The target is a DinB-like domain-containing protein from Sphingobacteriaceae, and the sequence used may represent only one domain of it.

Target sequence: MNRPQTQEYPEWGNRYISLVEGNITEVLTHQATDFPNFINNLIEKGDYAYAPGKWTIKEMVGHIIDTERIMVFRLLCFARGEKAALPGFEEDDYVANAHFKDRTLFSLSEEFAILRKSNLYLIHSLNEDELDRIGNANGKEMSVRALTFILAGHVIHHTNVIKERYL

Starting minibinder, 74 residues: MSEEEKRRLRERLLALRDLYTAYLDANPDDFIPDPEGAKIADAIDEIRRILVENGEDPDNGYFDAYDARRAARR

The predicted pose of the binder on its target:
């Protein structure tokens, strides 16, 4: 799967797409194991936030899970030819309503692994024409290909945030 | 579009990407930018659209200060 071209995504996508190196299918597959393993080494810090108003590590992992569900919903709709504009979401409101503090990091890491493994069946089923399809979400156009790279890059981004600011 | 106009757009794109990088560094948890960040991103998207329409690649690495700033932010 080739990288998306600049016209396939809005600027906010560049933060995530630019982080993806190498084969996207291998990156996505390895993350199903590597991200849970990384998080499970942080069990003692699940309720930690590096500053007032910042997410805890549990909340950040929960946000990653929510975001994967939403991005794969967009990916599915666009691959299936959906022409209707899809809504945005307020990530802070989702975290505030999710009760991630009542979960263990282990439970959240398992949920991520299962979710990603399930989504890989969809991603592997797509042909080049489907990857090139463009849809509209939150007023912005984006390809199925770009969304696939954003899934990987979003996990990389937040892994870097945890390493740089929480550890 | 003239080569000078393309150069001016690339300079403006770089300046806006510097602003956007500073915004993103202050807001590492934001997935989708809030209204302030969205204004910067929308301005960047307008320039990206113009450059693409004129056969230019706005993301070729010559003008993407975000990757350089992120790499330096250890």

The site is largely helical. It comprises the target's N-terminal stretch from T6 to L19, a pocket lined by W12, Y16, M71, F89 and H154, and a C-terminal helix bearing H157 and R165. The starting binder meets it with its first two helices and the loop between them. All structures and binding outcomes here are computed, and none is measured.

## Variant 1: D30E and I44G

Binder loop residue D30 forms backbone hydrogen bonds with target R15 and Y16, while I44, in helix 2, rests against target E11. Following D30E and I44G, predicted affinity falls sharply relative to the start. No reliable pose emerges, and the mutations cannot be judged separately.

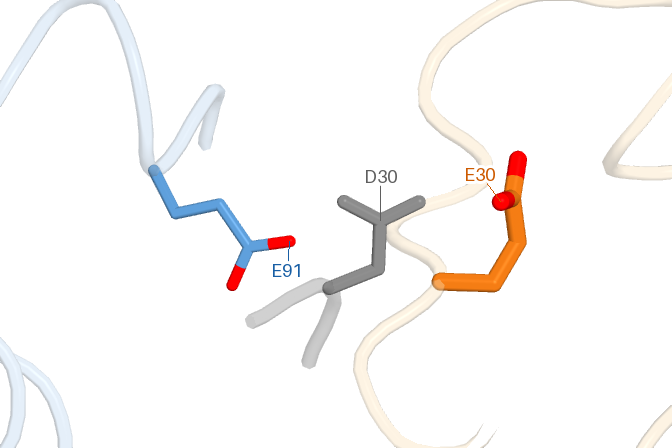
D30E near target E91, overlaid on the earlier pose, with the old side chain gray, the new one orange and the target blue. Each close-up shows one of several predicted models, with close polar atoms joined by dashes; the description keeps to bonds found in a majority of the models.

## Variant 2: D29R and I32E

These mutations replace loop residues lying against target W55 and W12, respectively. In this variant, predicted recognition of the target is far poorer. The binder's placement is uncertain, so contacts cannot show which mutation is responsible.

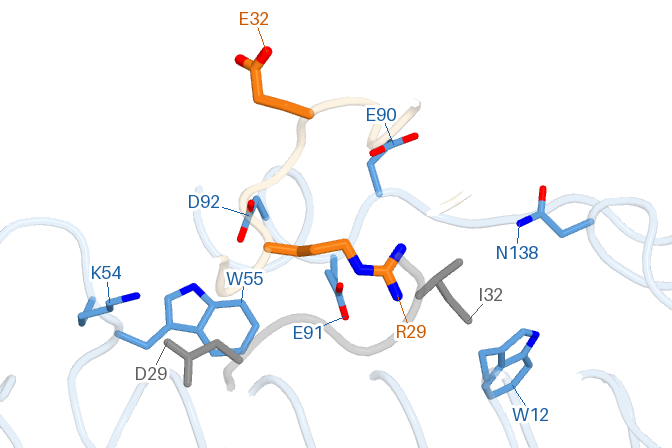
D29R and I32E overlaid on the earlier pose, with target W12, K54, W55 and N138.

## Variant 3: R17Y and D64E

R17, in binder helix 1, forms a salt bridge with target E11, whereas D64, in helix 3, has no persistent target contact. Modelled with the target, the variant appears a much weaker binder. It has no dependable pose. Loss of the salt bridge is a plausible cause, although D64E may contribute.

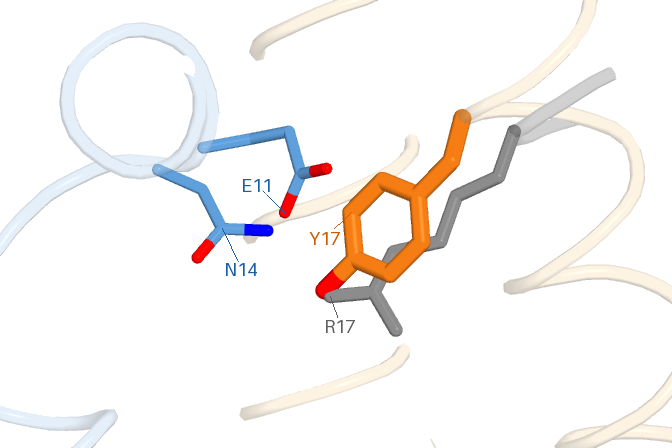
R17Y overlaid on the earlier pose, beside target E11 and N14.

## Variant 4: F63W

F63, in binder helix 3, makes no lasting contact with the target. With F63W, the binder is predicted to hold the target much more firmly, and it becomes the running best. The tryptophan lies against target E11, N14 and R15 and hydrogen-bonds to E11, while binder R70 and R74 now reach target E164. The indole probably helps by offering a broader surface and an NH donor that phenylalanine lacks.

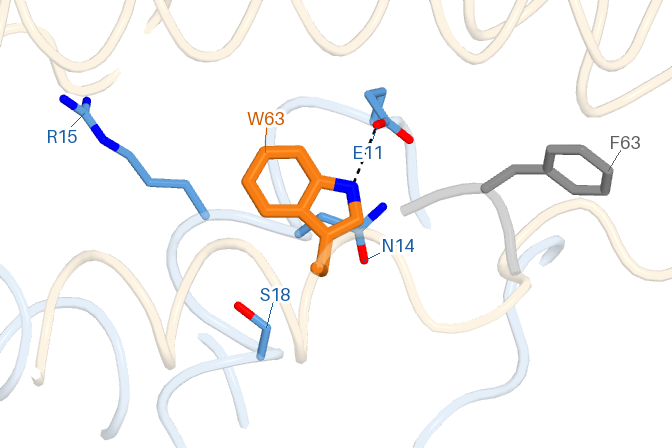
F63W with target E11, N14, R15 and S18, the old binder overlaid on the new pose.

## Variant 5: R17H

Binder R17 still pairs with target E11 in the running best. For the binder carrying R17H, computed association is strongly disfavored. No trustworthy pose results. Histidine, shorter and mostly uncharged, presumably cannot sustain the salt bridge, as would also be true of the earlier tyrosine.

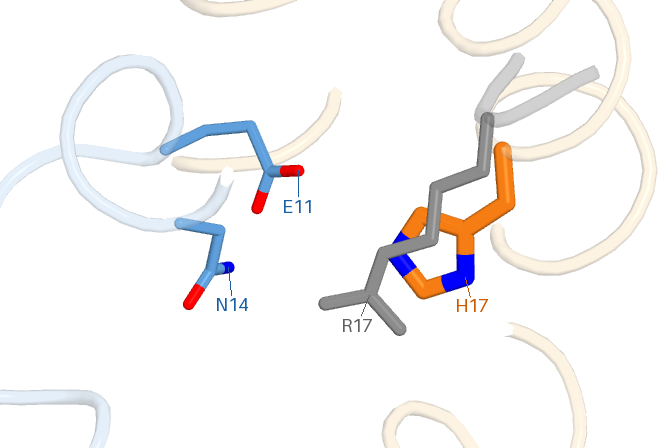
R17H beside target E11 and N14.

## Variant 6: Y20K and D67H

Y20, in binder helix 1, contacts target E11 and W12, and D67, in helix 3, hydrogen-bonds to target S18. With both mutated, affinity is expected to drop steeply. The complex cannot be modelled reliably. Lost aromatic packing may matter, but neither mutation is isolated.

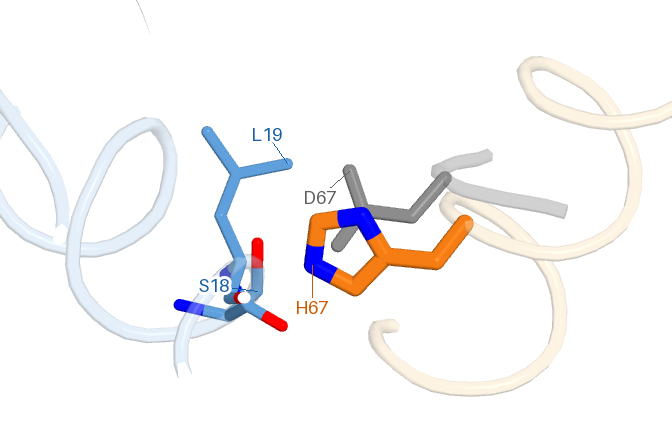
D67H overlaid on the earlier pose, near target S18 and L19.

## Variant 7: D29H

Binder loop residue D29 sits against target W55. Following D29H, predicted affinity is roughly maintained, and the mutation is not carried forward. Histidine keeps that contact, adds target K54 and M60, and hydrogen-bonds to target Y166. The contacts do not explain why no gain follows.

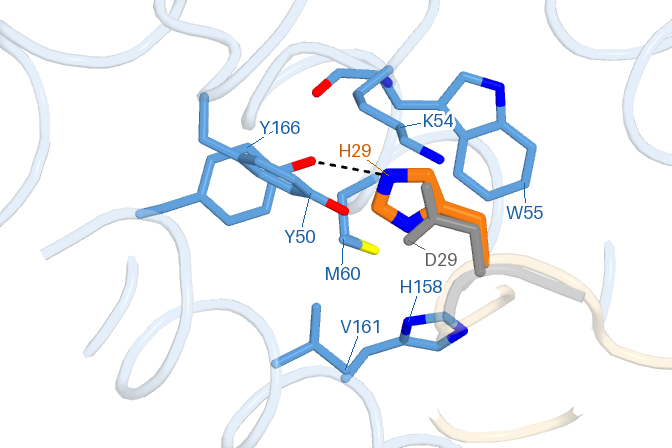
D29H among target K54, W55, M60 and Y166.

## Variant 8: R70V and R74Y

Binder R70, in helix 3, and binder R74, at the C-terminus, both form salt bridges with target E164. In this variant, modelled recognition is much poorer. Neither replacement engages the target steadily, and binder W63 slips from target E11 and R15 toward S18. The arginines may therefore help position helix 3, though their separate roles are unresolved.

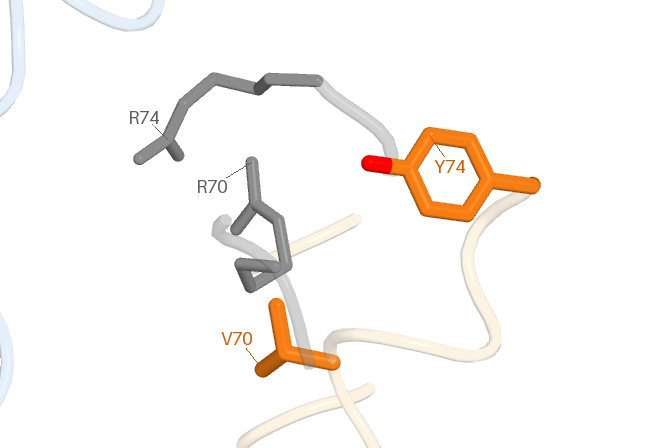
R70V and R74Y, with the old binder overlaid on the new pose.

## Variant 9: D30P

Binder D30 bonds through its backbone to target R15 and Y16 and lies near the like-charged target E91. In the modelled complex, the D30P variant seems a far weaker binder. The backbone bonds survive, but binder W63 again leaves target E11 and R15. Proline's rigidity may strain the loop, although local contacts do not account for the loss.

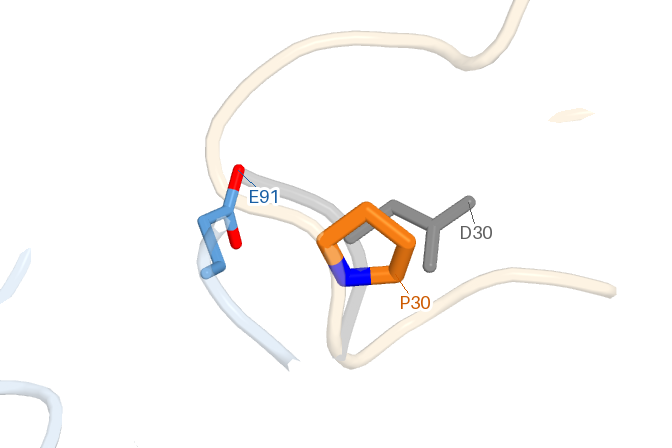
D30P near target E91.

## Variant 10: P28Y and R48M

Binder loop residue P28 touches target V161 and R165 and bonds through its backbone to H157. Binder R48, in helix 2, hydrogen-bonds to target T6 and Y9 and pairs with E11. With P28Y and R48M, the binder is predicted to hold the target far less firmly. The pose shifts, and tyrosine gains bonds to target R15 and E164, while methionine retains only packing against T6. Either added bulk in the loop or loss of the arginine's polar network could be responsible.

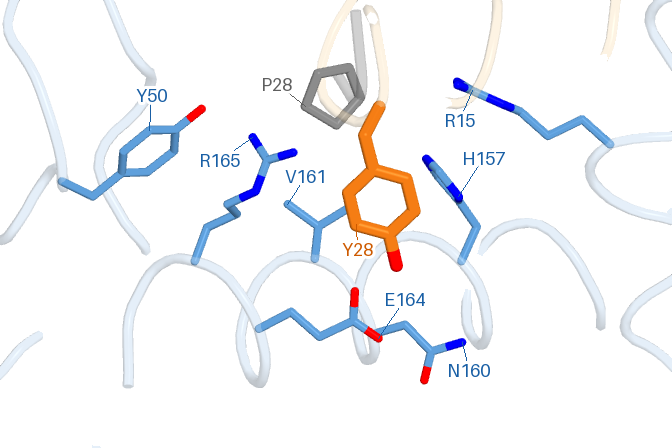
P28Y among target R15, H157, V161, E164 and R165.

## Variant 11: I32E and D67N

Binder I32 rests on target W12, and binder D67 hydrogen-bonds to target S18. For the binder carrying I32E and D67N, predicted association is favored over the running best, and both join F63W. The glutamate keeps the W12 contact, forms a salt bridge with target R74 and hydrogen-bonds to target N138. The asparagine bonds to both the side chain and backbone of target S18 and touches L19. Better polar pairing at either position could explain the gain.

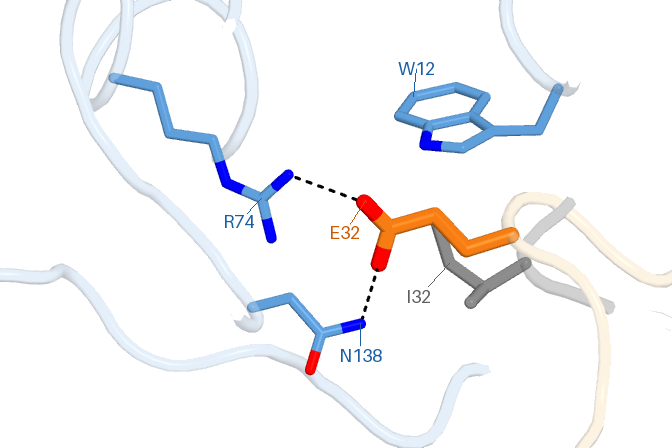
I32E with target W12, R74 and N138.

## Variant 12: D30G

This mutation removes the side chain of binder D30, whose backbone bonds to target R15 and Y16. Affinity is expected to stay about level, and the running best keeps aspartate. Glycine preserves those bonds, suggesting that the backbone does the work here.

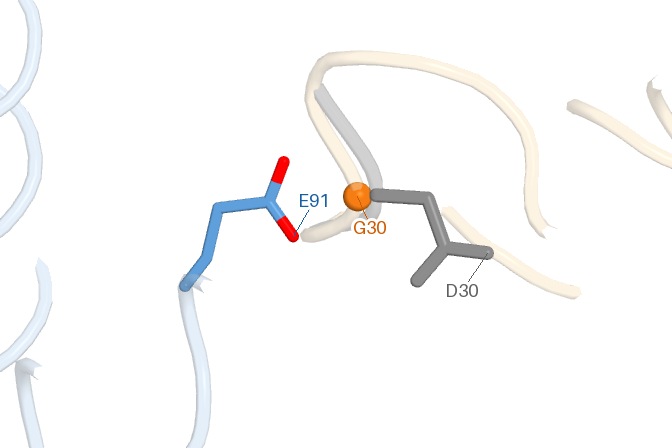
D30G near target E91.

## Variant 13: E32K

Binder E32 contacts target W12, R74 and N138. Following E32K, computed affinity decreases relative to the running best. Lysine pairs instead with target D92, and the loop loses its contact with target W55 and a backbone bond to Y16. Repulsion from target R74 probably redirects the side chain and disturbs its neighbors.

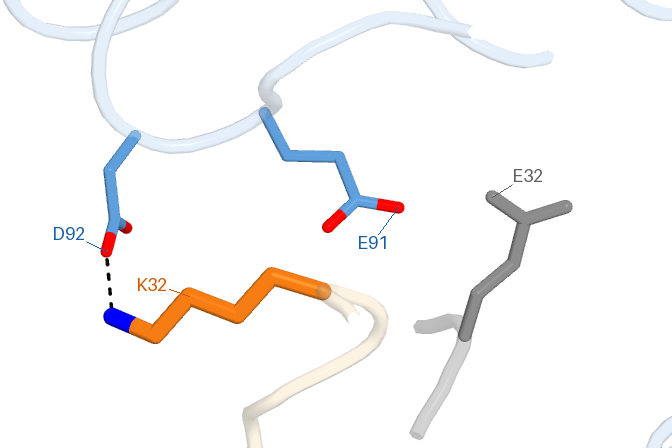
E32K with target E91 and D92, the old binder overlaid on the new pose.

## Variant 14: E32F

Here phenylalanine replaces the same glutamate, the partner of target W12, R74 and N138. In this variant, predicted recognition is poorer. The ring retains only the W12 contact, which suggests that nonpolar packing cannot replace the salt bridge and hydrogen bond.

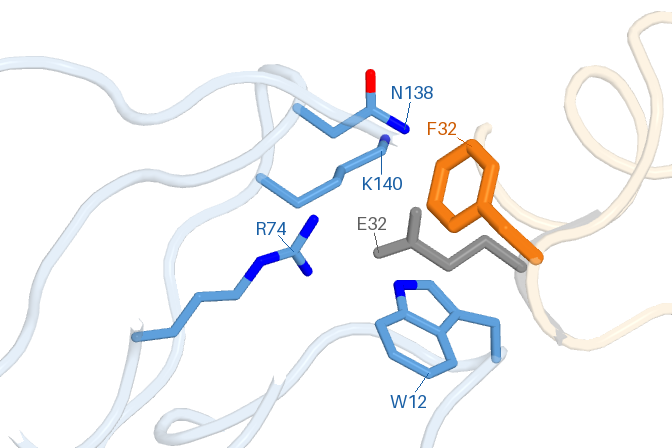
E32F among target W12, R74, N138 and K140.

## Variant 15: D30Y and F31L

Binder D30 bonds to target R15 and Y16, while binder F31 fills the pocket and makes backbone bonds to target Y16 and E91. As modelled, the variant seems to bind about as well as the running best, and it is not retained. Leucine keeps the backbone bonds and the pocket contacts except target I150, while tyrosine adds contacts with target W55, E91 and D92. Each mutation may be neutral, or their effects may cancel.

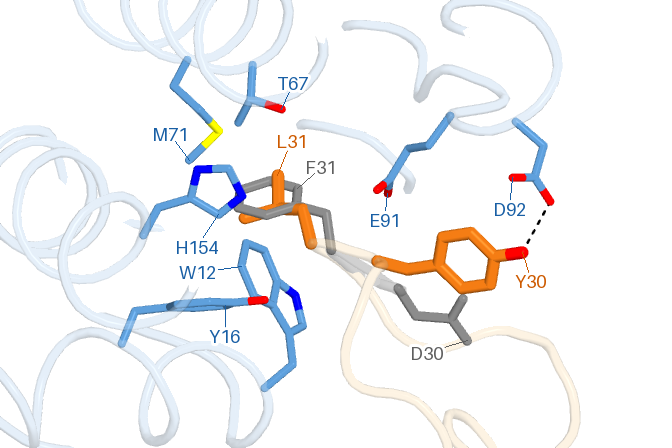
D30Y and F31L with target W12, Y16, M71, E91, D92 and H154.

## Variant 16: W63N

Binder W63 spans target E11, N14, R15 and S18, hydrogen-bonding to E11. With W63N, the predicted hold on the target is much looser. Asparagine bonds to target N14 and touches S18, while binder N67 loses contact with target L19. A small polar side chain apparently cannot replace the indole's broad surface.

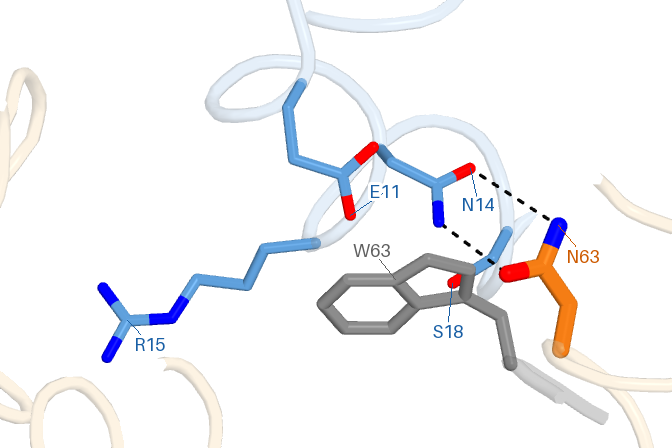
W63N beside target E11, N14, R15 and S18.

## Variant 17: P28Q and W63T

Binder P28 meets target H157, V161 and R165, and binder W63 covers the target surface from E11 to S18. For the binder carrying both mutations, modelled association is heavily disfavored. Glutamine only grazes target W55 and D92, threonine bonds to the backbone of target S18, and binder helix 1 loses contacts. Removing the indole probably contributes, given W63N, but the share due to P28Q is unknown.

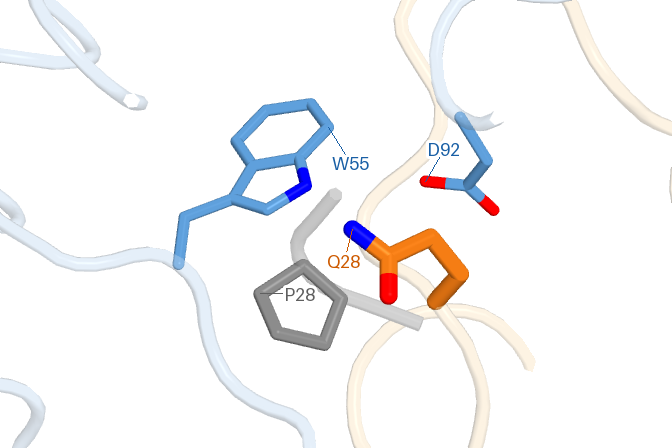
P28Q with target W55 and D92, the old binder overlaid on the new pose.

## The best design and what the target favors

Variant 11, carrying I32E, F63W and D67N, ranks best overall and is predicted to bind far better than the start.

Final sequence: MSEEEKRRLRERLLALRDLYTAYLDANPDDFEPDPEGAKIADAIDEIRRILVENGEDPDNGYWDAYNARRAARR

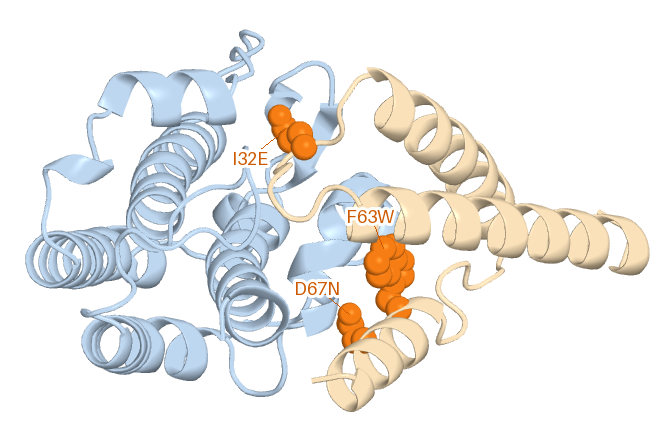
The final complex, with the target pale blue, the binder pale orange and side chains that differ from the start shown as orange spheres.

The predictions favor a binder that surrounds target E11 and its neighbors. The clearest preferences are for tryptophan at binder position 63, offering breadth and a hydrogen-bond donor, and arginine at 17, offering a complementary charge. At position 32, glutamate suits target R74 and N138 better than a basic or aromatic residue does. Paired mutations give less direct support for keeping binder Y20, P28, I44 and R48, along with the arginines at 70 and 74 that face target E164. Asparagine at 67 fits beside target S18, though its own contribution is not isolated.

In the binder loop, position 31 fills the pocket with a hydrophobic side chain, either phenylalanine or, alongside D30Y, leucine. Position 29 accepts histidine and position 30 accepts glycine, without predicted benefit. The models argue against proline at 30, small polar residues at 63, and removal of the positive charges opposite target E11 and E164.